# Editing a minibinder against a glycosyl transferase family 28 protein

The binder covered a mostly helical surface of its target, a glycosyl transferase family 28 C-terminal domain-containing protein from Propionibacteriaceae. A helix near the target's C-terminus offered a hydrophobic stripe bordered by charged side chains.

Target sequence: MRTDIVCTIGTDHHQFGRLLDWLDDWLEAHPQYRATTLVQHGQSRPSRLARNQSFMPWAELVEMMANCQVVITHAGPASLFEARAAGHLPICVPRDPGLEEIVDAHQQRFARLLARDELVALCENRADFEAALNRFVTDPASQVVEYDQNRVARTVANLDTIMAEFAAKRTRRRR

Starting binder, with three helices and 75 residues: PTEEERRRDDQEAFKEVAKIWMKEAIRKADEVEARGGEDAEEQILEIIGFLRHRLRRQIETFNGMVDVSFLWEDI

Folding the sequences together gives this model.
Amino acid sequence: MRTDIVCTIGTDHHQFGRLLDWLDDWLEAHPQYRATTLVQHGQSRPSRLARNQSFMPWAELVEMMANCQVVITHAGPASLFEARAAGHLPICVPRDPGLEEIVDAHQQRFARLLARDELVALCENRADFEAALNRFVTDPASQVVEYDQNRVARTVANLDTIMAEFAAKRTRRRR
Amino acid sequence: PTEEERRRDDQEAFKEVAKIWMKEAIRKADEVEARGGEDAEEQILEIIGFLRHRLRRQIETFNGMVDVSFLWEDI
């Protein structure tokens, strides 16, 4: 089964109908994508026009991201990381506490920080969402993602050294 | 904002989350040590392993553009 667009909004109990409305309106104007768009909607209502799945094993969602052209997600770190690891610049719509989509503004702050470094395509309004989605489906190469594997590996190695010492300190006295 | 200001903001966001997770891991490790038991060492290693996993995910999210050296002060 071919999937061109994967949209995942997490499992938070707050509704995220705003993103689903934006996507449904876009799909209404682009019927060729209705059958190839999958929405993992958690506890929110489903999309009216896309294929829907309320919950999905994480490994399956990751595989779908790896085989699609466009990822749309909330500002969950795990979702954003997996989209980027799959080579996507994710379209990121952060949940807004002023619209009762989440308890506080942490998603907005996180997404805005990532957007400054061009790590996500931040969409905080309908116009930005439609423009990003139009661009990514018509010109997939416009998803410019520069991933520095060497810098990531170096920082992770530094973390691993610290974590190994933490573990050694906490277990050393018992032997 | 300048590139320098963006990196500073990213470092602060990373540090904020990392400090919370570090405190949580330390508290849980302290509880396991206080409780003791045959599997205390394995439980401590699992706590730290989970912390490592979460922090690695964040490093990857920031494309490695964060510094982790401040964590030395917490261990």

All structures and outcomes here were computed rather than measured. Each mutant was built from, and compared with, the best design so far. Edited residues belong to the binder, and the partners they touched belong to the target.

## 1. p.Leu55Lys

Leu55, in helix 2, rested against target Leu159. The lysine mutant was predicted to bind far more weakly and was discarded. No reliable binding pose emerged, probably because a charge was poorly tolerated on the hydrophobic stripe.

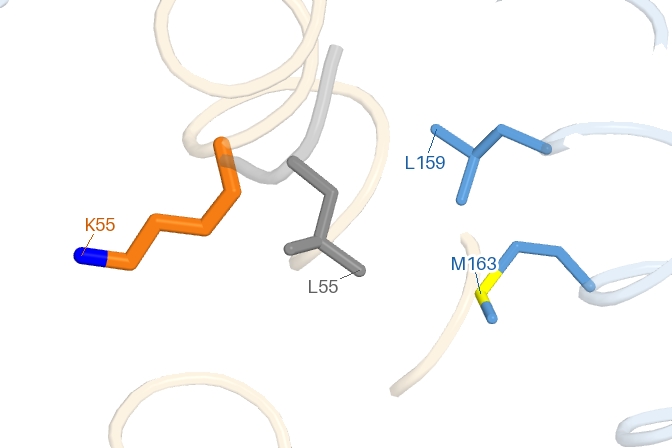
p.Leu55Lys overlaid on the earlier pose, with the old side chain gray, the new one orange, and target Leu159 and Met163 blue. Here and below, any dashes link polar atoms that lie close in one sampled model; some don't hold up in repeat predictions, and the text doesn't count them.

## 2. p.Arg6Lys

Arg6, in helix 1, leaned on target Arg116. The computed outcome for binding was essentially no change, so arginine stayed. Lys6 found no lasting partner, while binder Glu41 gained a salt bridge to Arg172. The original contact seemed dispensable.

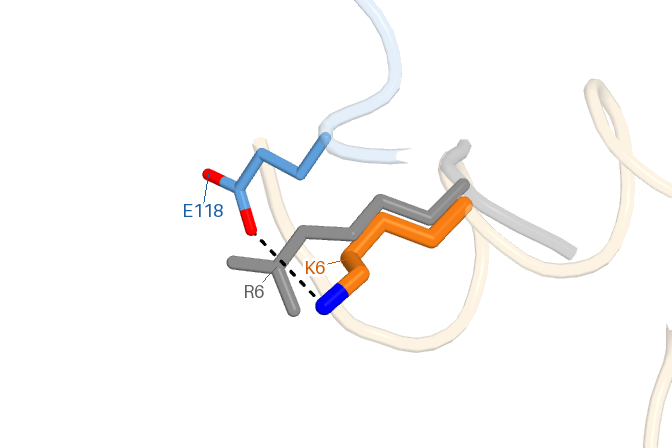
p.Arg6Lys near target Glu118, with the old binder overlaid on the new pose.

## 3. p.Glu33Ala/p.Ile44Thr/p.Asn63Tyr/p.Ser69Glu

Glu33 paired with target Arg170, which Ile44 also touched, and Ser69 grazed Ile162. Loop residue Asn63 met Tyr147 and hydrogen-bonded with Asp148 and Arg151. The mutant was the weaker binder in the prediction and was dropped.

Tyr63 reached Arg84 but lost both original hydrogen bonds, and the salt bridges from binder positions 33 and 57 disappeared. Any of these losses could have contributed.

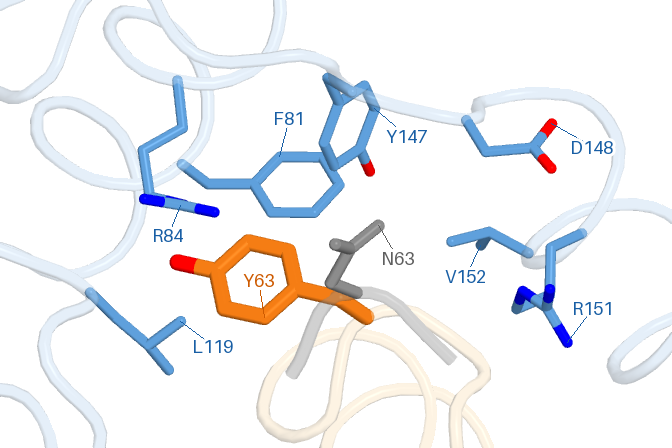
p.Asn63Tyr among target Arg84, Tyr147, Asp148 and Arg151.

## 4. p.Arg6Gln/p.Ala29Gly/p.Ile59Met/p.Val68Ile

Arg6 touched target Arg116, and Ala29 brushed Arg170. Ile59 nestled among Thr155, Val156 and Leu159, and Val68 against Asn158 and Ile162. The edits yielded a far looser predicted grip and were rejected.

The binder could not be placed reliably. Reshaped hydrophobic side chains may have fitted poorly, or glycine may have destabilized helix 1.

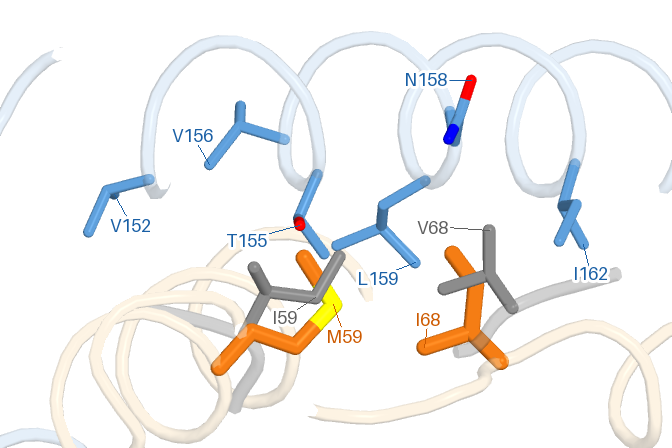
p.Ile59Met/p.Val68Ile facing target Thr155, Val156, Leu159 and Ile162.

## 5. p.Pro1Met

Pro1 only skimmed target Arg116. The edit left the binder about equally potent in the model and was not kept. Met1 lay against Arg116, but contact from a presumably mobile chain end may have been worth little.

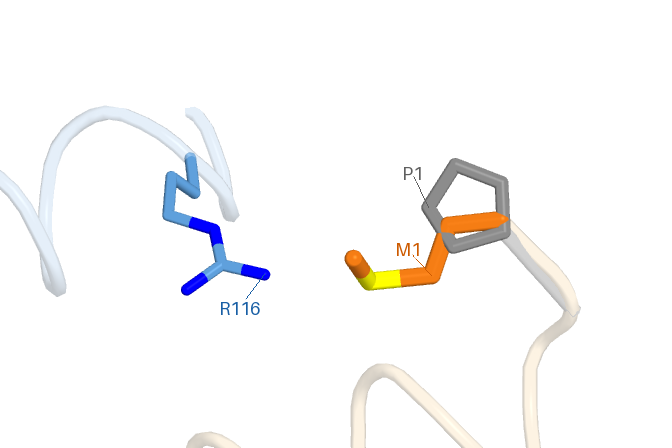
p.Pro1Met beside target Arg116, with the old binder overlaid on the new pose.

## 6. p.Trp72Arg

Trp72, in helix 3, covered target Thr161, Ile162 and Glu165. The mutant was expected to show far stronger binding and became the best design so far.

Arg72 still touched Ile162 and added a salt bridge to Glu165. Arginine likely suited this border because its aliphatic stem could meet the hydrophobic stripe while its charged tip reached the acid.

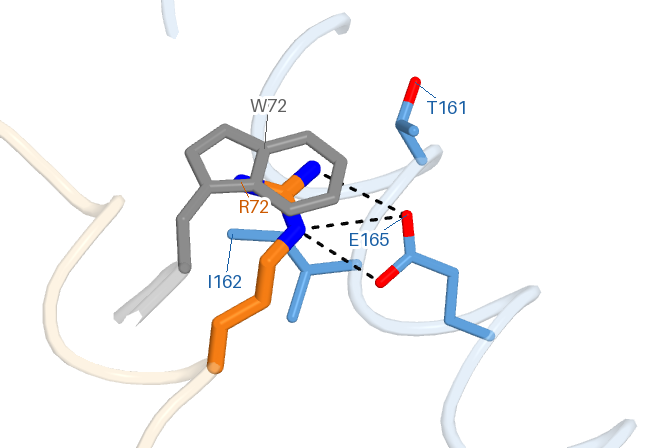
p.Trp72Arg with target Thr161, Ile162 and Glu165.

## 7. p.Ala25Lys/p.Leu51Pro/p.Leu55Val/p.Ile59Thr

Ala25 grazed target Phe166, Leu51 contacted Met163 and Phe166, and Leu55 and Ile59 shared Leu159. The predicted outcome was a steep decline, and the edits were discarded.

No dependable pose remained. Proline, lacking a backbone amide hydrogen, may have disrupted helix 2, while valine and threonine offered less hydrophobic surface.

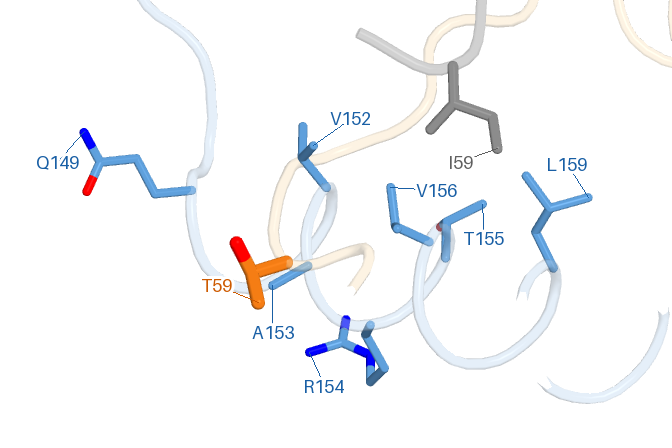
p.Ile59Thr overlaid on the earlier pose, near target Thr155, Val156 and Leu159.

## 8. p.Glu33Asp/p.His53Leu/p.Arg54Val/p.Asn63Tyr

Glu33 paired with target Arg170, and Arg54 brushed Ala78. His53 hydrogen-bonded to Glu82, and Asn63 to the backbone of Asp148. This mutant was modelled as much the weaker binder and was dropped.

Asp33 preserved its salt bridge, but both hydrogen bonds vanished, as did salt bridges from binder Arg6 and Asp9. These polar losses probably mattered, though no single edit could be blamed.

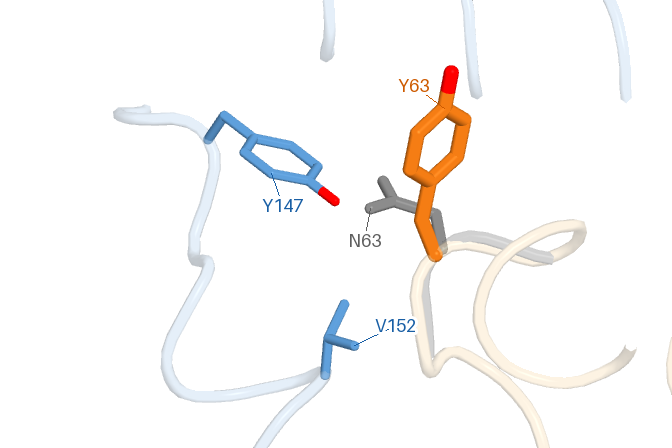
p.Asn63Tyr near target Tyr147 and Val152, with the old binder overlaid on the new pose.

## 9. p.Ala29Val

Ala29, in helix 1, scarcely reached target Arg170. Valine yielded about as firm a predicted grip, so alanine stayed. The larger side chain did settle against Arg170, apparently to little benefit.

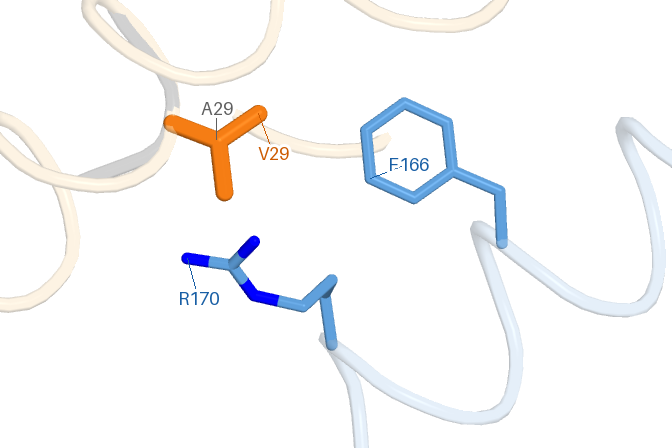
p.Ala29Val beside target Phe166 and Arg170.

## 10. p.Glu16Arg

Glu16, in helix 1, formed a salt bridge with target Arg109. The edit rendered the binder far less potent in the model and was rejected.

Arg16 sat near target Arg116, and binder Arg6 and Asp9 lost their salt bridges. Repulsion from this basic patch plausibly shifted the helix.

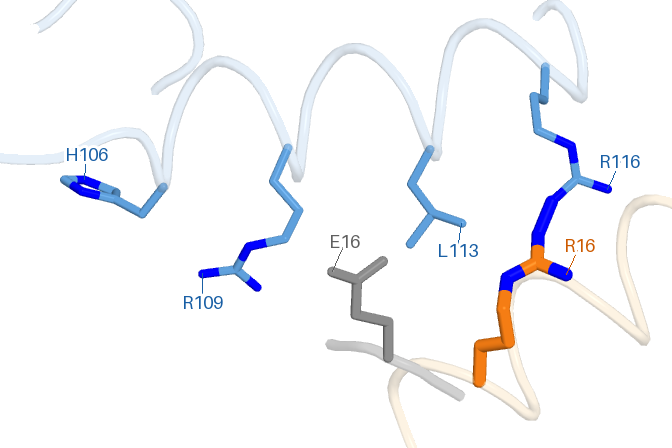
p.Glu16Arg among target His106, Arg109, Leu113 and Arg116.

## 11. p.Ala25Val/p.Ala29Glu/p.Glu60Trp/p.Ser69Val

The original residues lightly touched target Phe166, Arg170, Val152 and Ile162, respectively. The mutant was predicted to bind far more weakly and was set aside.

It had no trustworthy pose. Such faint original contacts did not explain the result, though added bulk might have caused crowding.

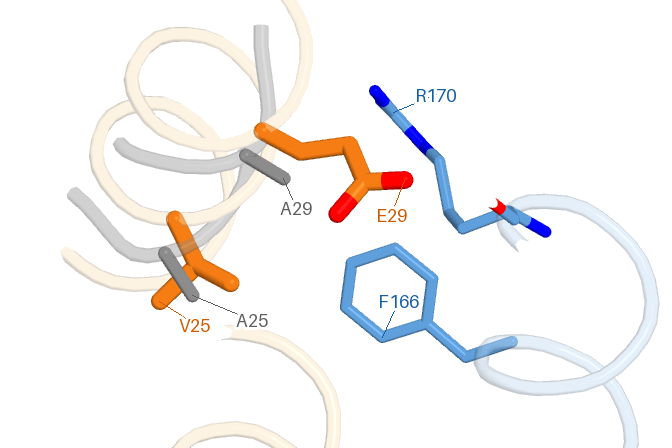
p.Ala25Val/p.Ala29Glu overlaid on the earlier pose, near target Phe166 and Arg170.

## 12. p.Asp9Tyr/p.His53Arg/p.Ile59Arg/p.Glu60Gln

Asp9 paired with target Arg116, His53 bonded to Glu82, Ile59 sat on the hydrophobic stripe, and Glu60 skimmed Val152. The computed outcome was a large decline, and nothing was kept.

The binder's placement became uncertain. Burying Arg59 and removing an acid beside target Arg116 were both plausible causes.

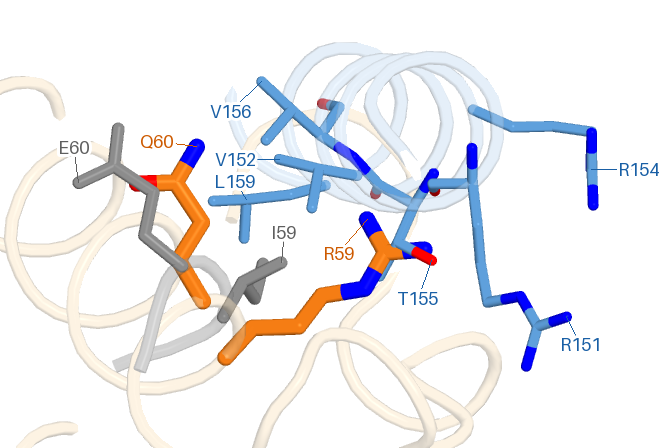
p.Ile59Arg/p.Glu60Gln overlaid on the earlier pose, near target Val152, Val156 and Leu159.

## 13. p.Thr61Lys

Thr61, late in helix 2, lay against target Phe81 and Arg84. The mutant was by far the weaker predicted binder and was discarded.

Lys61 touched Ala78 and Phe81, while binder Asp9 and Glu16 lost their salt bridges. A long, positive side chain near target Arg84 may have unsettled the wider interface.

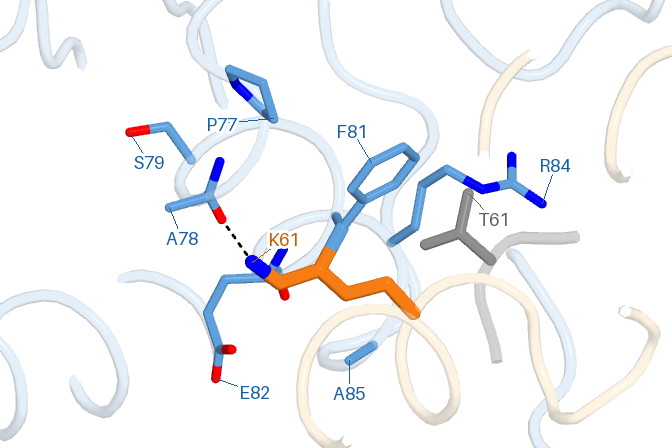
p.Thr61Lys among target Ala78, Phe81 and Arg84.

## 14. p.Asp10Tyr/p.Ala29Val/p.Glu41Asp/p.Gln58Met

Asp10 faced the like charge of target Asp117, Ala29 grazed Arg170, Glu41 touched Thr171, and Gln58 met Phe81. The edits yielded a firmer predicted grip, and all four were carried forward.

Tyr10 contacted Leu113 and hydrogen-bonded to Asp117, Val29 met Arg170, Asp41 bonded to the backbone of Arg172, and Met58 stayed on Phe81. Relieved repulsion, new hydrogen bonds and a less polar partner for Phe81 could each have helped. Only p.Ala29Val had been tried alone, without clear effect.

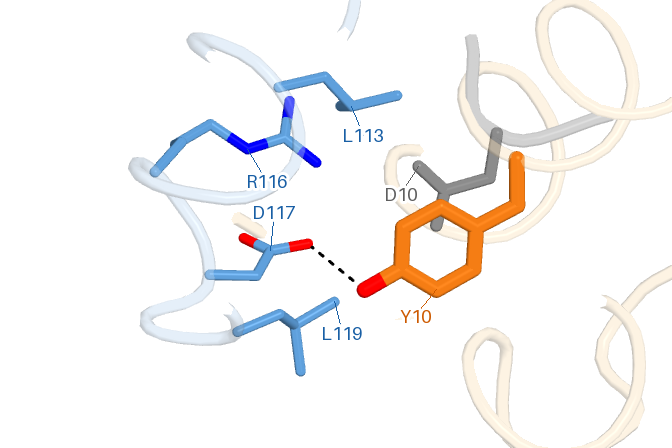
p.Asp10Tyr with target Leu113, Arg116, Asp117 and Leu119.

## 15. p.Arg6Thr/p.Glu38Asp/p.Arg54Lys/p.Phe62Val

Arg6 touched target Asp117, Glu38 had no stable partner, Arg54 brushed Ala78, and Phe62 contacted Phe110 and Leu114. The edits left predicted potency about equal and were not adopted.

Val62 lost those contacts, but Lys54 settled on Ala78 and binder Met58 reached Phe110, perhaps compensating.

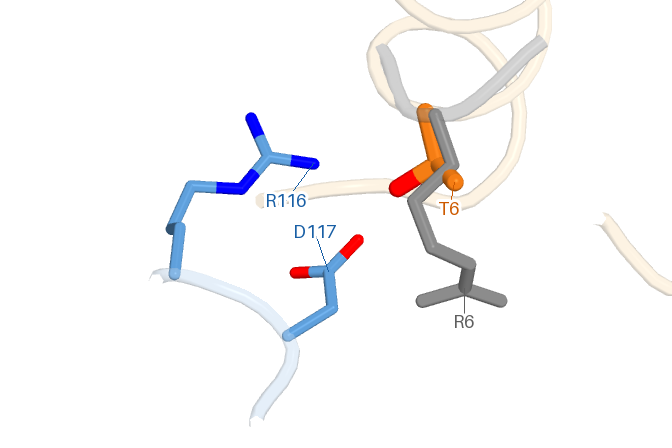
p.Arg6Thr beside target Arg116 and Asp117.

## 16. p.Val29Ala/p.Asp30Gln/p.Glu38Asp/p.Arg56Leu

Val29 touched target Arg170, Asp30 paired with it, Glu38 lacked a partner, and Arg56 lay on Val156. Binding was expected to be on par with the best design so far, which was retained.

Ala29 lost its contact and Gln30 its salt bridge, suggesting that neither was essential. Leu56 still met Val156, probably replacing arginine's aliphatic stem.

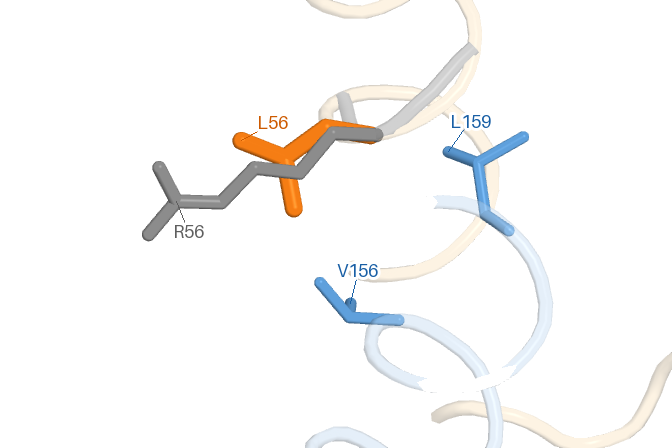
p.Arg56Leu facing target Val156 and Leu159.

## 17. p.Tyr10Arg/p.Ala13Ile/p.Phe50Leu/p.Arg57Lys

Tyr10 engaged target Leu113 and Asp117, Ala13 met Phe110, Phe50 rested on target Trp58, and Arg57 paired with Glu82. The predicted outcome was a sharp decline, and the edits were rejected.

Ile13 added contact with Leu113, but Arg10 and Leu50 hardly reached the target, and Lys57 lost the salt bridge. Together, these losses probably outweighed the gain.

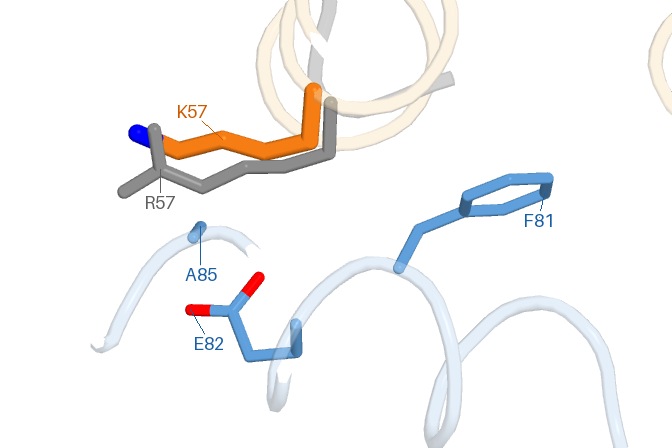
p.Arg57Lys near target Phe81, Glu82 and Ala85.

## The resulting design and what the predictions favored

Mutant 14 was the overall best, with far stronger predicted binding than the start. It carried p.Asp10Tyr/p.Ala29Val/p.Glu41Asp/p.Gln58Met/p.Trp72Arg.

Final sequence: PTEEERRRDYQEAFKEVAKIWMKEAIRKVDEVEARGGEDADEQILEIIGFLRHRLRRMIETFNGMVDVSFLREDI

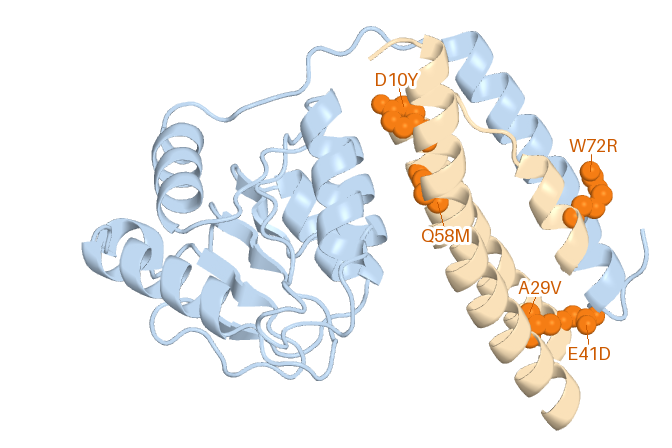
The final complex, with the target pale blue, the binder pale orange and side chains that differ from the start as orange spheres.

The predictions favored aliphatic side chains at binder positions 48, 51, 55 and 59, along the stripe formed by target Leu159, Met163 and Phe166. Around it, they favored complementary charges, most clearly binder Arg72 opposite target Glu165 and binder Glu16 near the target's basic patch. Beside target Phe81 and Arg84, the binder's compact Thr61 was preferred to lysine.

Grouped edits gave less direct support to binder Tyr10 against target Leu113 and Asp117, to His53 and Arg57 as polar partners for target Glu82, and to the loop hydrogen bonds of Asn63. Binder positions 1, 6 and 29 each tolerated a lone substitution.

The predictions argued against charge on the hydrophobic stripe, positive side chains at binder positions 16 and 61, and, more tentatively, proline within helix 2 or several bulky additions at the rim.